# A nanobody against a DUF6894 protein from Mycoplana dimorpha

The surface covered by the binder lay on a DUF6894 domain-containing protein from Mycoplana dimorpha. It took in one side of a helix, part of a neighbouring strand and the loops nearby. The binder was a nanobody, and each trial mutated the best design so far, here called the incumbent. All structures and binding outcomes described here were predicted by computation, and none came from an assay.

Target sequence: MPQYYFAITDNEGSQSPDDAFDLSDDNAAIQQARKTLAEMAVDGLPKDAAHPLAVRVYGPDRDLIAELRLDYSSEIYWSRCKNPPRNPTPGRSR

Starting nanobody: EVQLVESGGGLVQPGGSLRLSCAASGRTFSKYNLAWFRQAPGQEREFVAGISSDGEGTLYADSVRGRFTNSRDNSKNTLYLQMNSLRAEDTAVYYCAASTVRALLRLAREKNLQYWGQGTLVTVSS

Folding the sequences together gives this model.
Amino acid sequence: MPQYYFAITDNEGSQSPDDAFDLSDDNAAIQQARKTLAEMAVDGLPKDAAHPLAVRVYGPDRDLIAELRLDYSSEIYWSRCKNPPRNPTPGRSR
Amino acid sequence: EVQLVESGGGLVQPGGSLRLSCAASGRTFSKYNLAWFRQAPGQEREFVAGISSDGEGTLYADSVRGRFTNSRDNSKNTLYLQMNSLRAEDTAVYYCAASTVRALLRLAREKNLQYWGQGTLVTVSS
Repeated sequence: MPQYYFAITDNEGSQSPDDAFDLSDDNAAIQQARKTLAEMAVDGLPKDAAHPLAVRVYGPDRDLIAELRLDYSSEIYWSRCKNPPRNPTPGRSR
Repeated sequence: EVQLVESGGGLVQPGGSLRLSCAASGRTFSKYNLAWFRQAPGQEREFVAGISSDGEGTLYADSVRGRFTNSRDNSKNTLYLQMNSLRAEDTAVYYCAASTVRALLRLAREKNLQYWGQGTLVTVSS
């Protein structure tokens, strides 16, 4: 089976696993990266926009074949605030 | 919950082979991603191998790749580790572990394993 490698970026920083993963093809590797990213988000969203969650996928030749990122943004409308901020930043779609 | 019991450890010469088994009891075995870890004297516990719940994805520590093969038989609730071309540095207590995390990549981090066996000693004497 082809070997794949994964680098993870989370709130603790970037980590490169040294371990090789035996997966059937590039799509299987990308699906594992998708699962990993989703589970990282359950553990905790990015602290701020400068620190997205990411999984980078490297193929058998150690070349980068995919980078999956999860960017988080929010806009809070303080419904109990009598003086809301002027021109609040609109929330991002998606 | 699941209970895990390792077996098959022993003394073996360098270049030899050994097969470890991990028998599971309790909740449905087929739902867990599974891993092998090992701990040599004076060392931290380190990842050895992982396998997805359906057996279709595997991962191996670079130090064991090509020498070790993990497999599972969900009908017998058993995880296996076939260890070939053993070296003195493979001497350790070997643990099987189970996790509810779905991503195979996450099995390499000890914190993501919820259920652990008691371990079986493998000694490779040169």

Residues were numbered sequentially along each chain, without an antibody numbering scheme. The starting nanobody could not be placed on the target with confidence.

## CDR3 and the target helix

In trial 1, V101R in the binder's third antigen-binding loop, CDR3, strengthened predicted binding. The valine design had offered no dependable contacts for comparison, but R101 rested against target E39 and formed a salt bridge with target D43. These acids lay about one helical turn apart, and a long, positively charged side chain plausibly suited them better than a short hydrocarbon. V101R was carried forward.

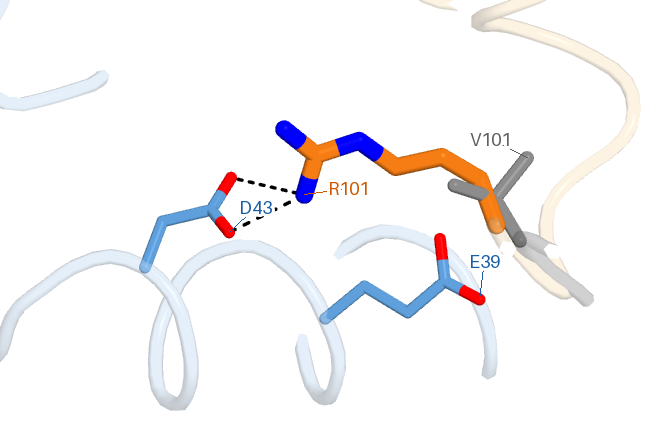
V101R beside target E39 and D43, with the old side chain in gray, the new one in orange and target residues in blue. These views use one predicted model apiece and draw its polar contacts as dashes; the text follows the consensus of the predictions, so the two can differ.

Variant R106W, assessed against the target in trial 2, gave a large gain in predicted affinity. Binder R106 had made its own salt bridge with target D43. Tryptophan gave this up, lay against target T36, E39 and M40, and hydrogen-bonded to E39. An indole offers a broad nonpolar face together with an NH donor, a combination that seemed worth more here than another charge directed at D43. This variant became the incumbent.

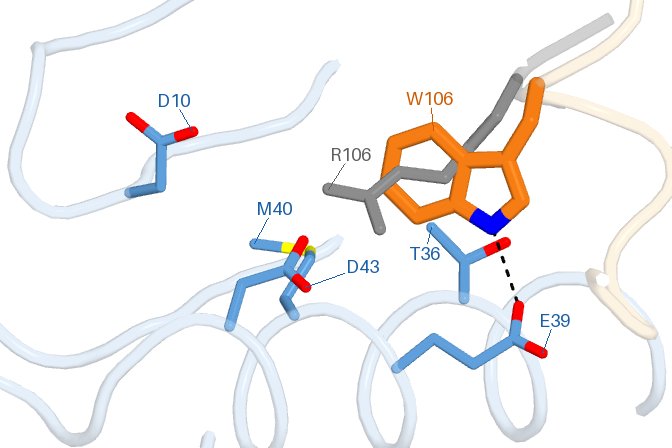
R106W with target D10, T36, E39, M40 and D43.

Should L104W be adopted, trial 3 predicted, the target would be held far more weakly. Binder L104 had packed against target F21 and made a backbone hydrogen bond to target Q32. Tryptophan kept these, adding packing against target L23 and Q32 and further hydrogen bonding to Q32. Binder L105 also gained contact with target Q32, and binder W106 with target I8. The richer contacts did not explain the loss, although the bulky ring may have strained the fit. Leucine stayed.

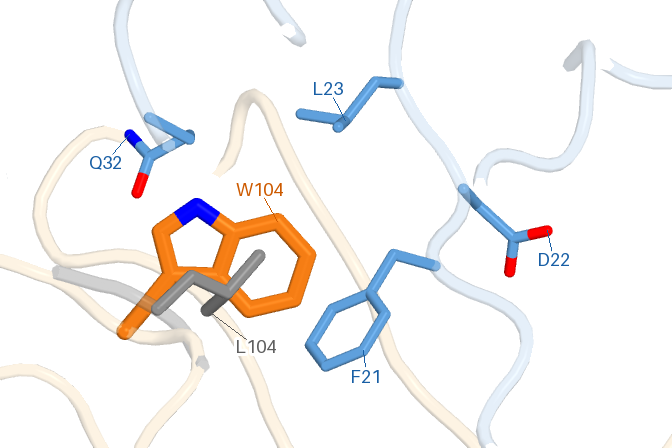
L104W among target F21, D22, L23 and Q32.

## CDR2 and CDR3 across the target's loop, strand and helix

Following G57L+R101N in trial 4, the target was expected to be bound far worse than by the incumbent. Binder G57, in CDR2, had only grazed target D22 and L23, while binder R101 had engaged target E39 and D43. The double mutant had no reliable placement. A short, neutral asparagine could not replace the salt bridge, and leucine may have crowded CDR2, but the two effects could not be separated. Neither mutation was kept.

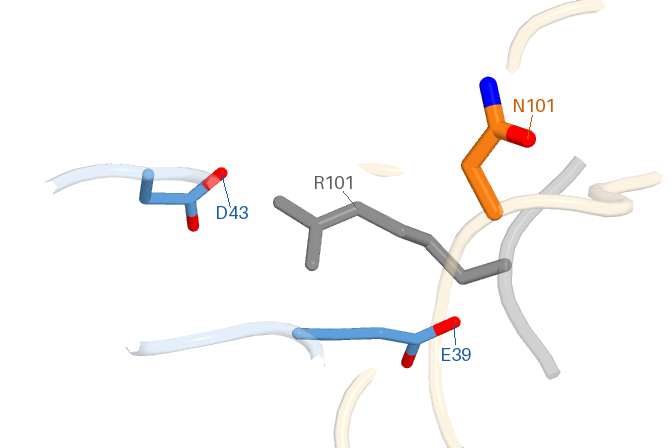
R101N near target E39 and D43, with the variant laid onto the earlier design's pose.

Carrying L105M in trial 5, the binder formed a modelled interaction that roughly matched that of the incumbent. Binder L105 had sat against target F6 and I8 on the strand, F21 in a loop and T36 on the helix. Methionine retained this packing except at F6. The largely hydrophobic patch apparently accepted either flexible, nonpolar side chain. With no clear advantage from the change, the incumbent stood.

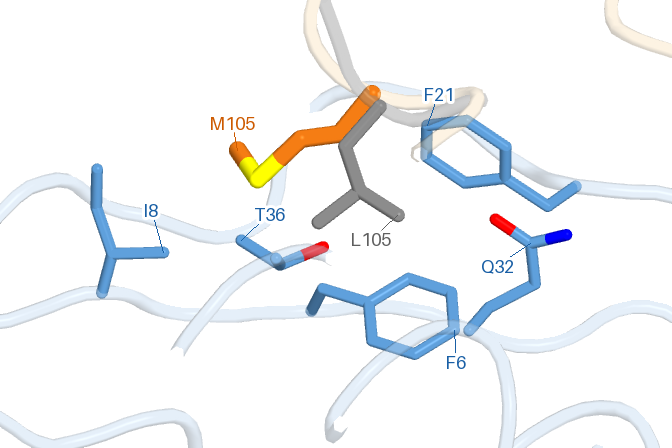
L105M with target F6, I8, F21, Q32 and T36.

In trial 6, G57N in the binder greatly weakened predicted binding. Where glycine had brushed target D22 and L23, asparagine found no consistent partner. More tellingly, the adjacent binder residue T58 lost its hydrogen bonding to target D22, including the link between their backbones. Glycine permits backbone conformations that other residues adopt poorly, so it may have given CDR2 the shape needed to present T58. The mutation was discarded.

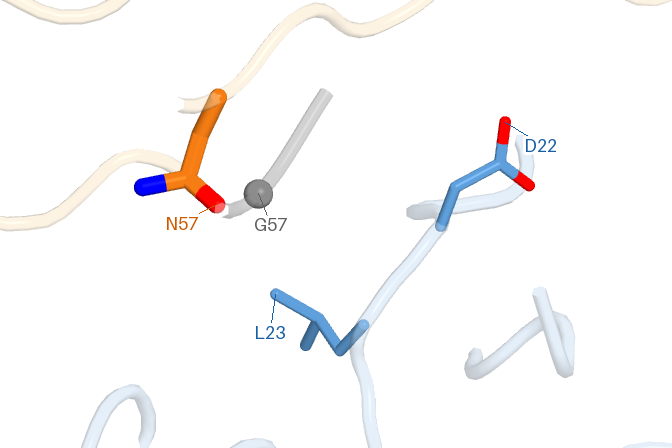
G57N beside target D22 and L23.

Variant A103H, evaluated in trial 7, showed a large loss in computed affinity. Binder A103 had nestled against target K35 and T36, with a backbone hydrogen bond to target E39. With histidine, no trustworthy arrangement of the complex emerged. CDR3 probably ran so close to the helix here that a methyl group fitted where an imidazole ring could not. Alanine was retained.

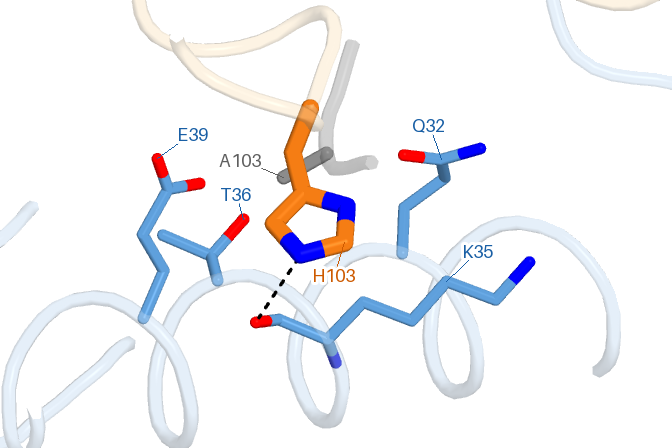
A103H with target Q32, K35, T36 and E39.

Were L59F adopted, according to the prediction in trial 8, the target would be held about equally tightly. Binder L59, in CDR2, had leaned on target F21, and phenylalanine kept that contact while also reaching target D19. Both side chains offered nonpolar surface to F21, and placing a phenyl ring beside an aspartate presumably added little. The incumbent kept its leucine.

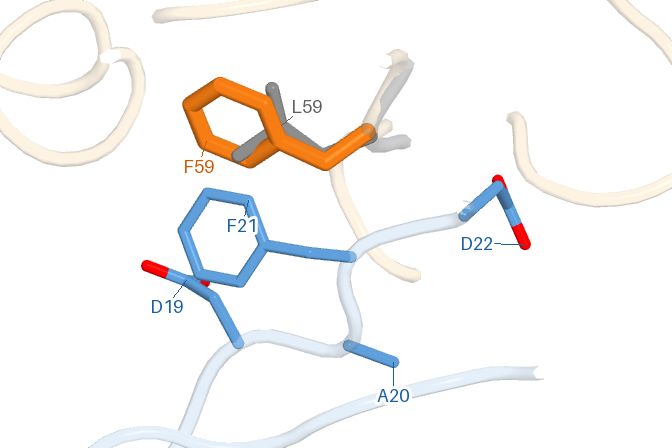
L59F alongside target D19, A20, F21 and D22.

## CDR3 around target E39

Following W106L in trial 9, the target was predicted to be bound much less well than by the incumbent. Leucine still touched target T36 and E39, but it lacked the tryptophan's contact with target M40 and its hydrogen bond to E39. A new salt bridge between binder K111 and target E12 did not make up the difference. Hydrophobicity alone therefore seemed insufficient, and the indole's reach, its donor or both probably mattered. W106 remained.

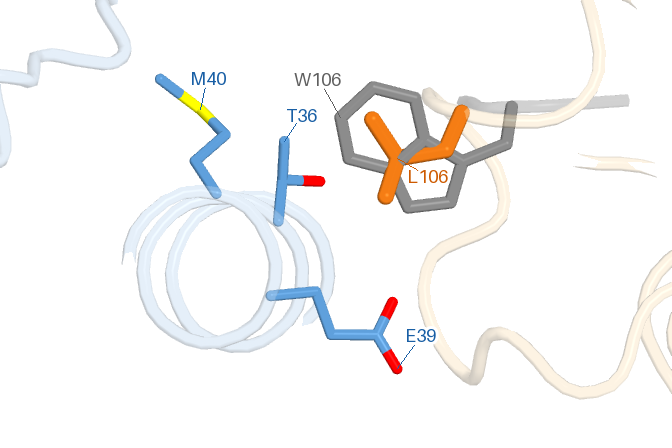
W106L against target T36, E39 and M40.

Carrying R102Y in trial 10, the binder formed a predicted interaction weaker than that of the incumbent. Binder R102 had placed its positive charge near that of target K35. Tyrosine replaced this apparent repulsion with packing against K35 and preserved the backbone hydrogen bond to target E39, so the contacts did not account for the decline. One possibility was that arginine contributed longer-range attraction to the acidic residues of the target. R102 was left in place.

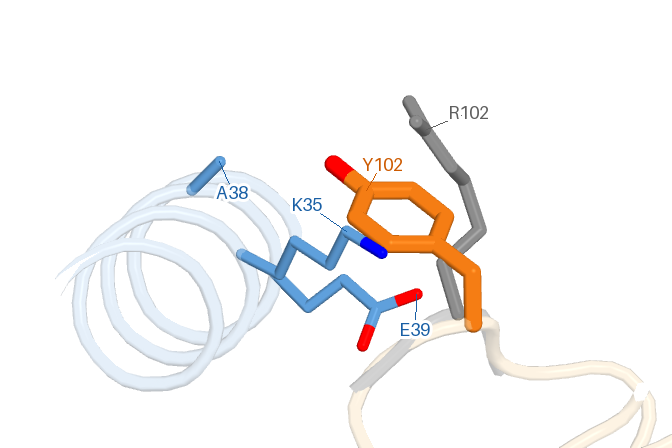
R102Y near target K35, A38 and E39.

## CDR3 between the helix and the strand

In trial 11, L104I+L105Y in the binder strengthened predicted binding. Isoleucine preserved the contact with target F21 and the backbone hydrogen bond to target Q32, and it added packing against Q32. Tyrosine met the same target residues as the leucine before it: F6, I8, F21 and T36. Its ring may have fitted well among the phenylalanines, or the branching of isoleucine may have improved the fit beside the helix. Neither mutation was tried alone, so the gain belonged to the pair, and both entered the incumbent.

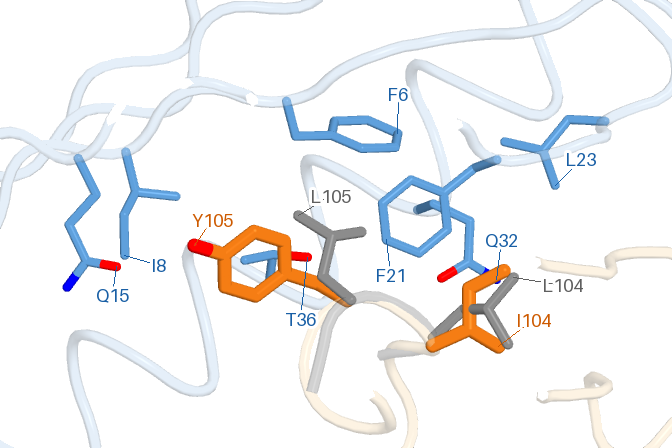
L104I+L105Y with target F6, I8, Q15, F21, L23, Q32 and T36.

Variant I104T, set against the target in trial 12, suffered a large loss in predicted affinity. Isoleucine's contacts with target F21 and Q32 disappeared, leaving threonine with only a glancing approach to target E39. Binder Y105 also came away from target F21. Threonine shares isoleucine's branching but is smaller and polar, which suggested that nonpolar bulk helped seat this stretch of CDR3. Taken with L104W, the result pointed to a medium-sized aliphatic side chain. I104 stayed.

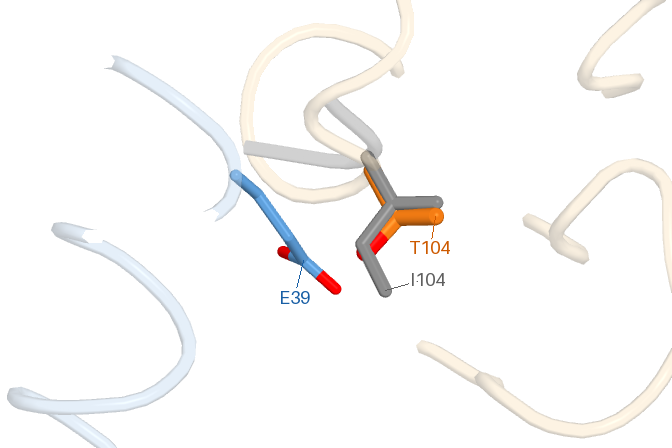
I104T and target E39, with the old binder laid onto the new pose.

Should Y105M+A108D be adopted, trial 13 predicted, the target would be held more weakly. Methionine still met target F6, I8, F21 and T36, though without an aromatic face. Binder A108 had scarcely reached target D19, and aspartate now brought a negative charge close to that acid. Repulsion, loss of the ring or both could have been responsible. The pair was not carried forward.

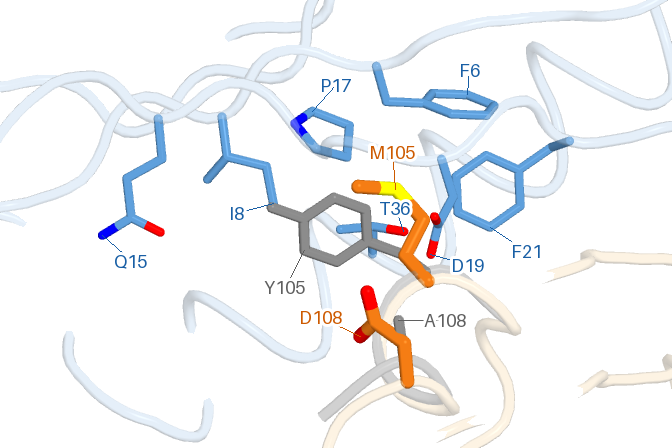
Y105M+A108D with target F6, I8, Q15, P17, D19, F21 and T36.

## The helix face and the CDR2 rim

Following W106R in trial 14, the target was expected to be bound far worse than by the incumbent. Restoring the original arginine removed the indole that had covered target T36, E39 and M40, and the binder's position became uncertain. Although arginine had reached target D43 in an earlier design, the preference for tryptophan held with the new neighbours at binder positions 104 and 105. The incumbent was unchanged.

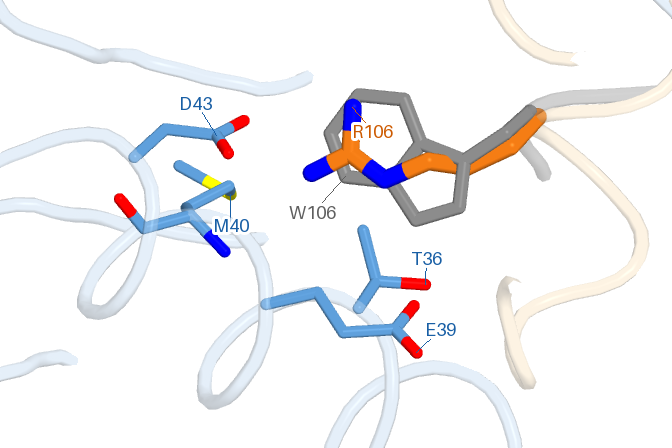
W106R near target T36, E39, M40 and D43, with the variant superimposed on the earlier design's pose.

Carrying E56I in trial 15, the binder formed a computed interaction far weaker than that of the incumbent. Binder E56, in CDR2, had only skimmed target M1 and D22, yet the variant could not be positioned reliably. Such marginal contacts did not explain so large an effect. A branched, hydrophobic residue next to binder G57 might have disturbed the shape or solvation of the loop. Glutamate was kept.

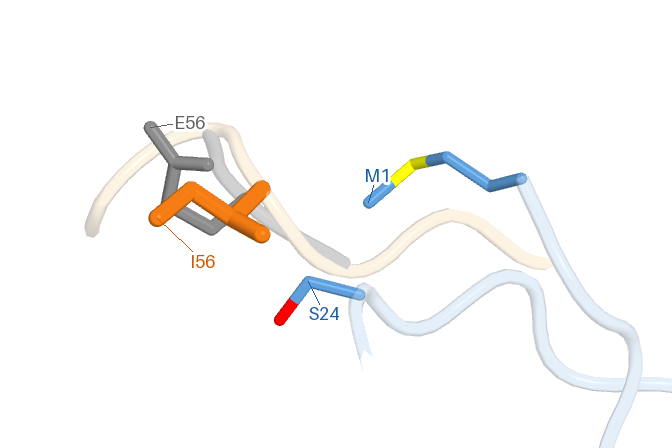
E56I with target M1 and S24, the variant overlaid on the earlier design's pose.

In trial 16, A103L in the binder sharply weakened predicted binding. Leucine maintained the backbone hydrogen bond to target E39 but lost alanine's packing against target K35 and T36. The disturbance spread along CDR3: packing against target E39 passed from binder R101 to R102, binder I104 lost its backbone hydrogen bond to target Q32, and binder Y105 left target F6. As with histidine, the likely cause was excess bulk, which displaced the loop from its seat. The mutation was rejected.

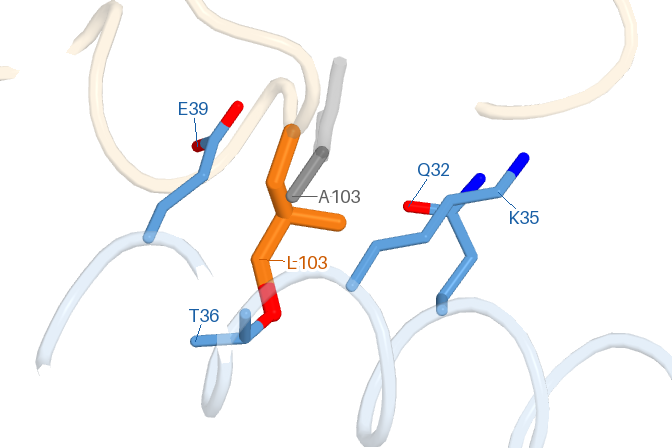
A103L beside target Q32, K35, T36 and E39.

## The interface as a whole

The best design overall was the incumbent established in trial 11. It carried V101R+L104I+L105Y+R106W, had a confidently modelled interface and was predicted to bind far better than the starting nanobody.

Final sequence: EVQLVESGGGLVQPGGSLRLSCAASGRTFSKYNLAWFRQAPGQEREFVAGISSDGEGTLYADSVRGRFTNSRDNSKNTLYLQMNSLRAEDTAVYYCAASTRRAIYWLAREKNLQYWGQGTLVTVSS

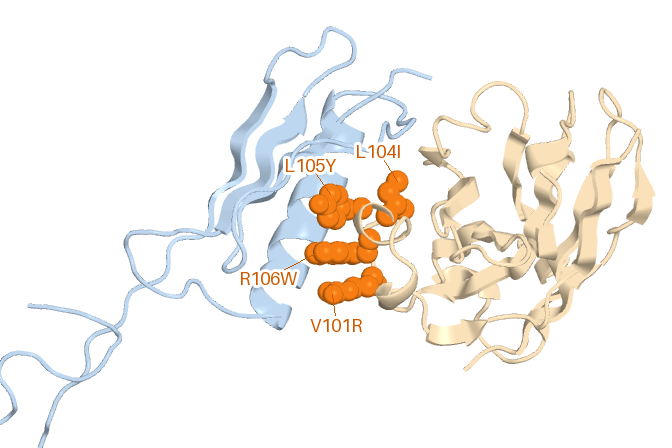
The whole final complex, with the target in pale blue, the binder in pale orange and the side chains that differ from the start as orange spheres.

The predictions favored a binder whose CDR3 residues 101 to 106 carried most of the interface. Along the helix, they preferred arginine at 101 for target E39 and D43, arginine over tyrosine at 102, a small alanine at 103 against target K35 and T36, and tryptophan at 106 across target T36, E39 and M40. Position 104 called for a medium-sized aliphatic residue beside target F21 and Q32, while 105 accepted several hydrophobic side chains in the patch formed by target F6, I8, F21 and T36. Isoleucine with tyrosine was the best pairing tried.

At the target loop, binder T58 hydrogen-bonded to target D22, and either leucine or phenylalanine at binder position 59 covered target F21. The binder's framework residue R65 added a salt bridge with target D22 and a hydrogen bond to the backbone of target A20, although neither R65 nor T58 was tested by mutation.

The predictions disfavored bulk at binder position 103, a very large or a small polar residue at 104, and replacement of the tryptophan at 106. Less certainly, they argued against an acid at 108 near target D19. They also favored leaving binder E56 and G57 alone, however lightly those residues touched the target.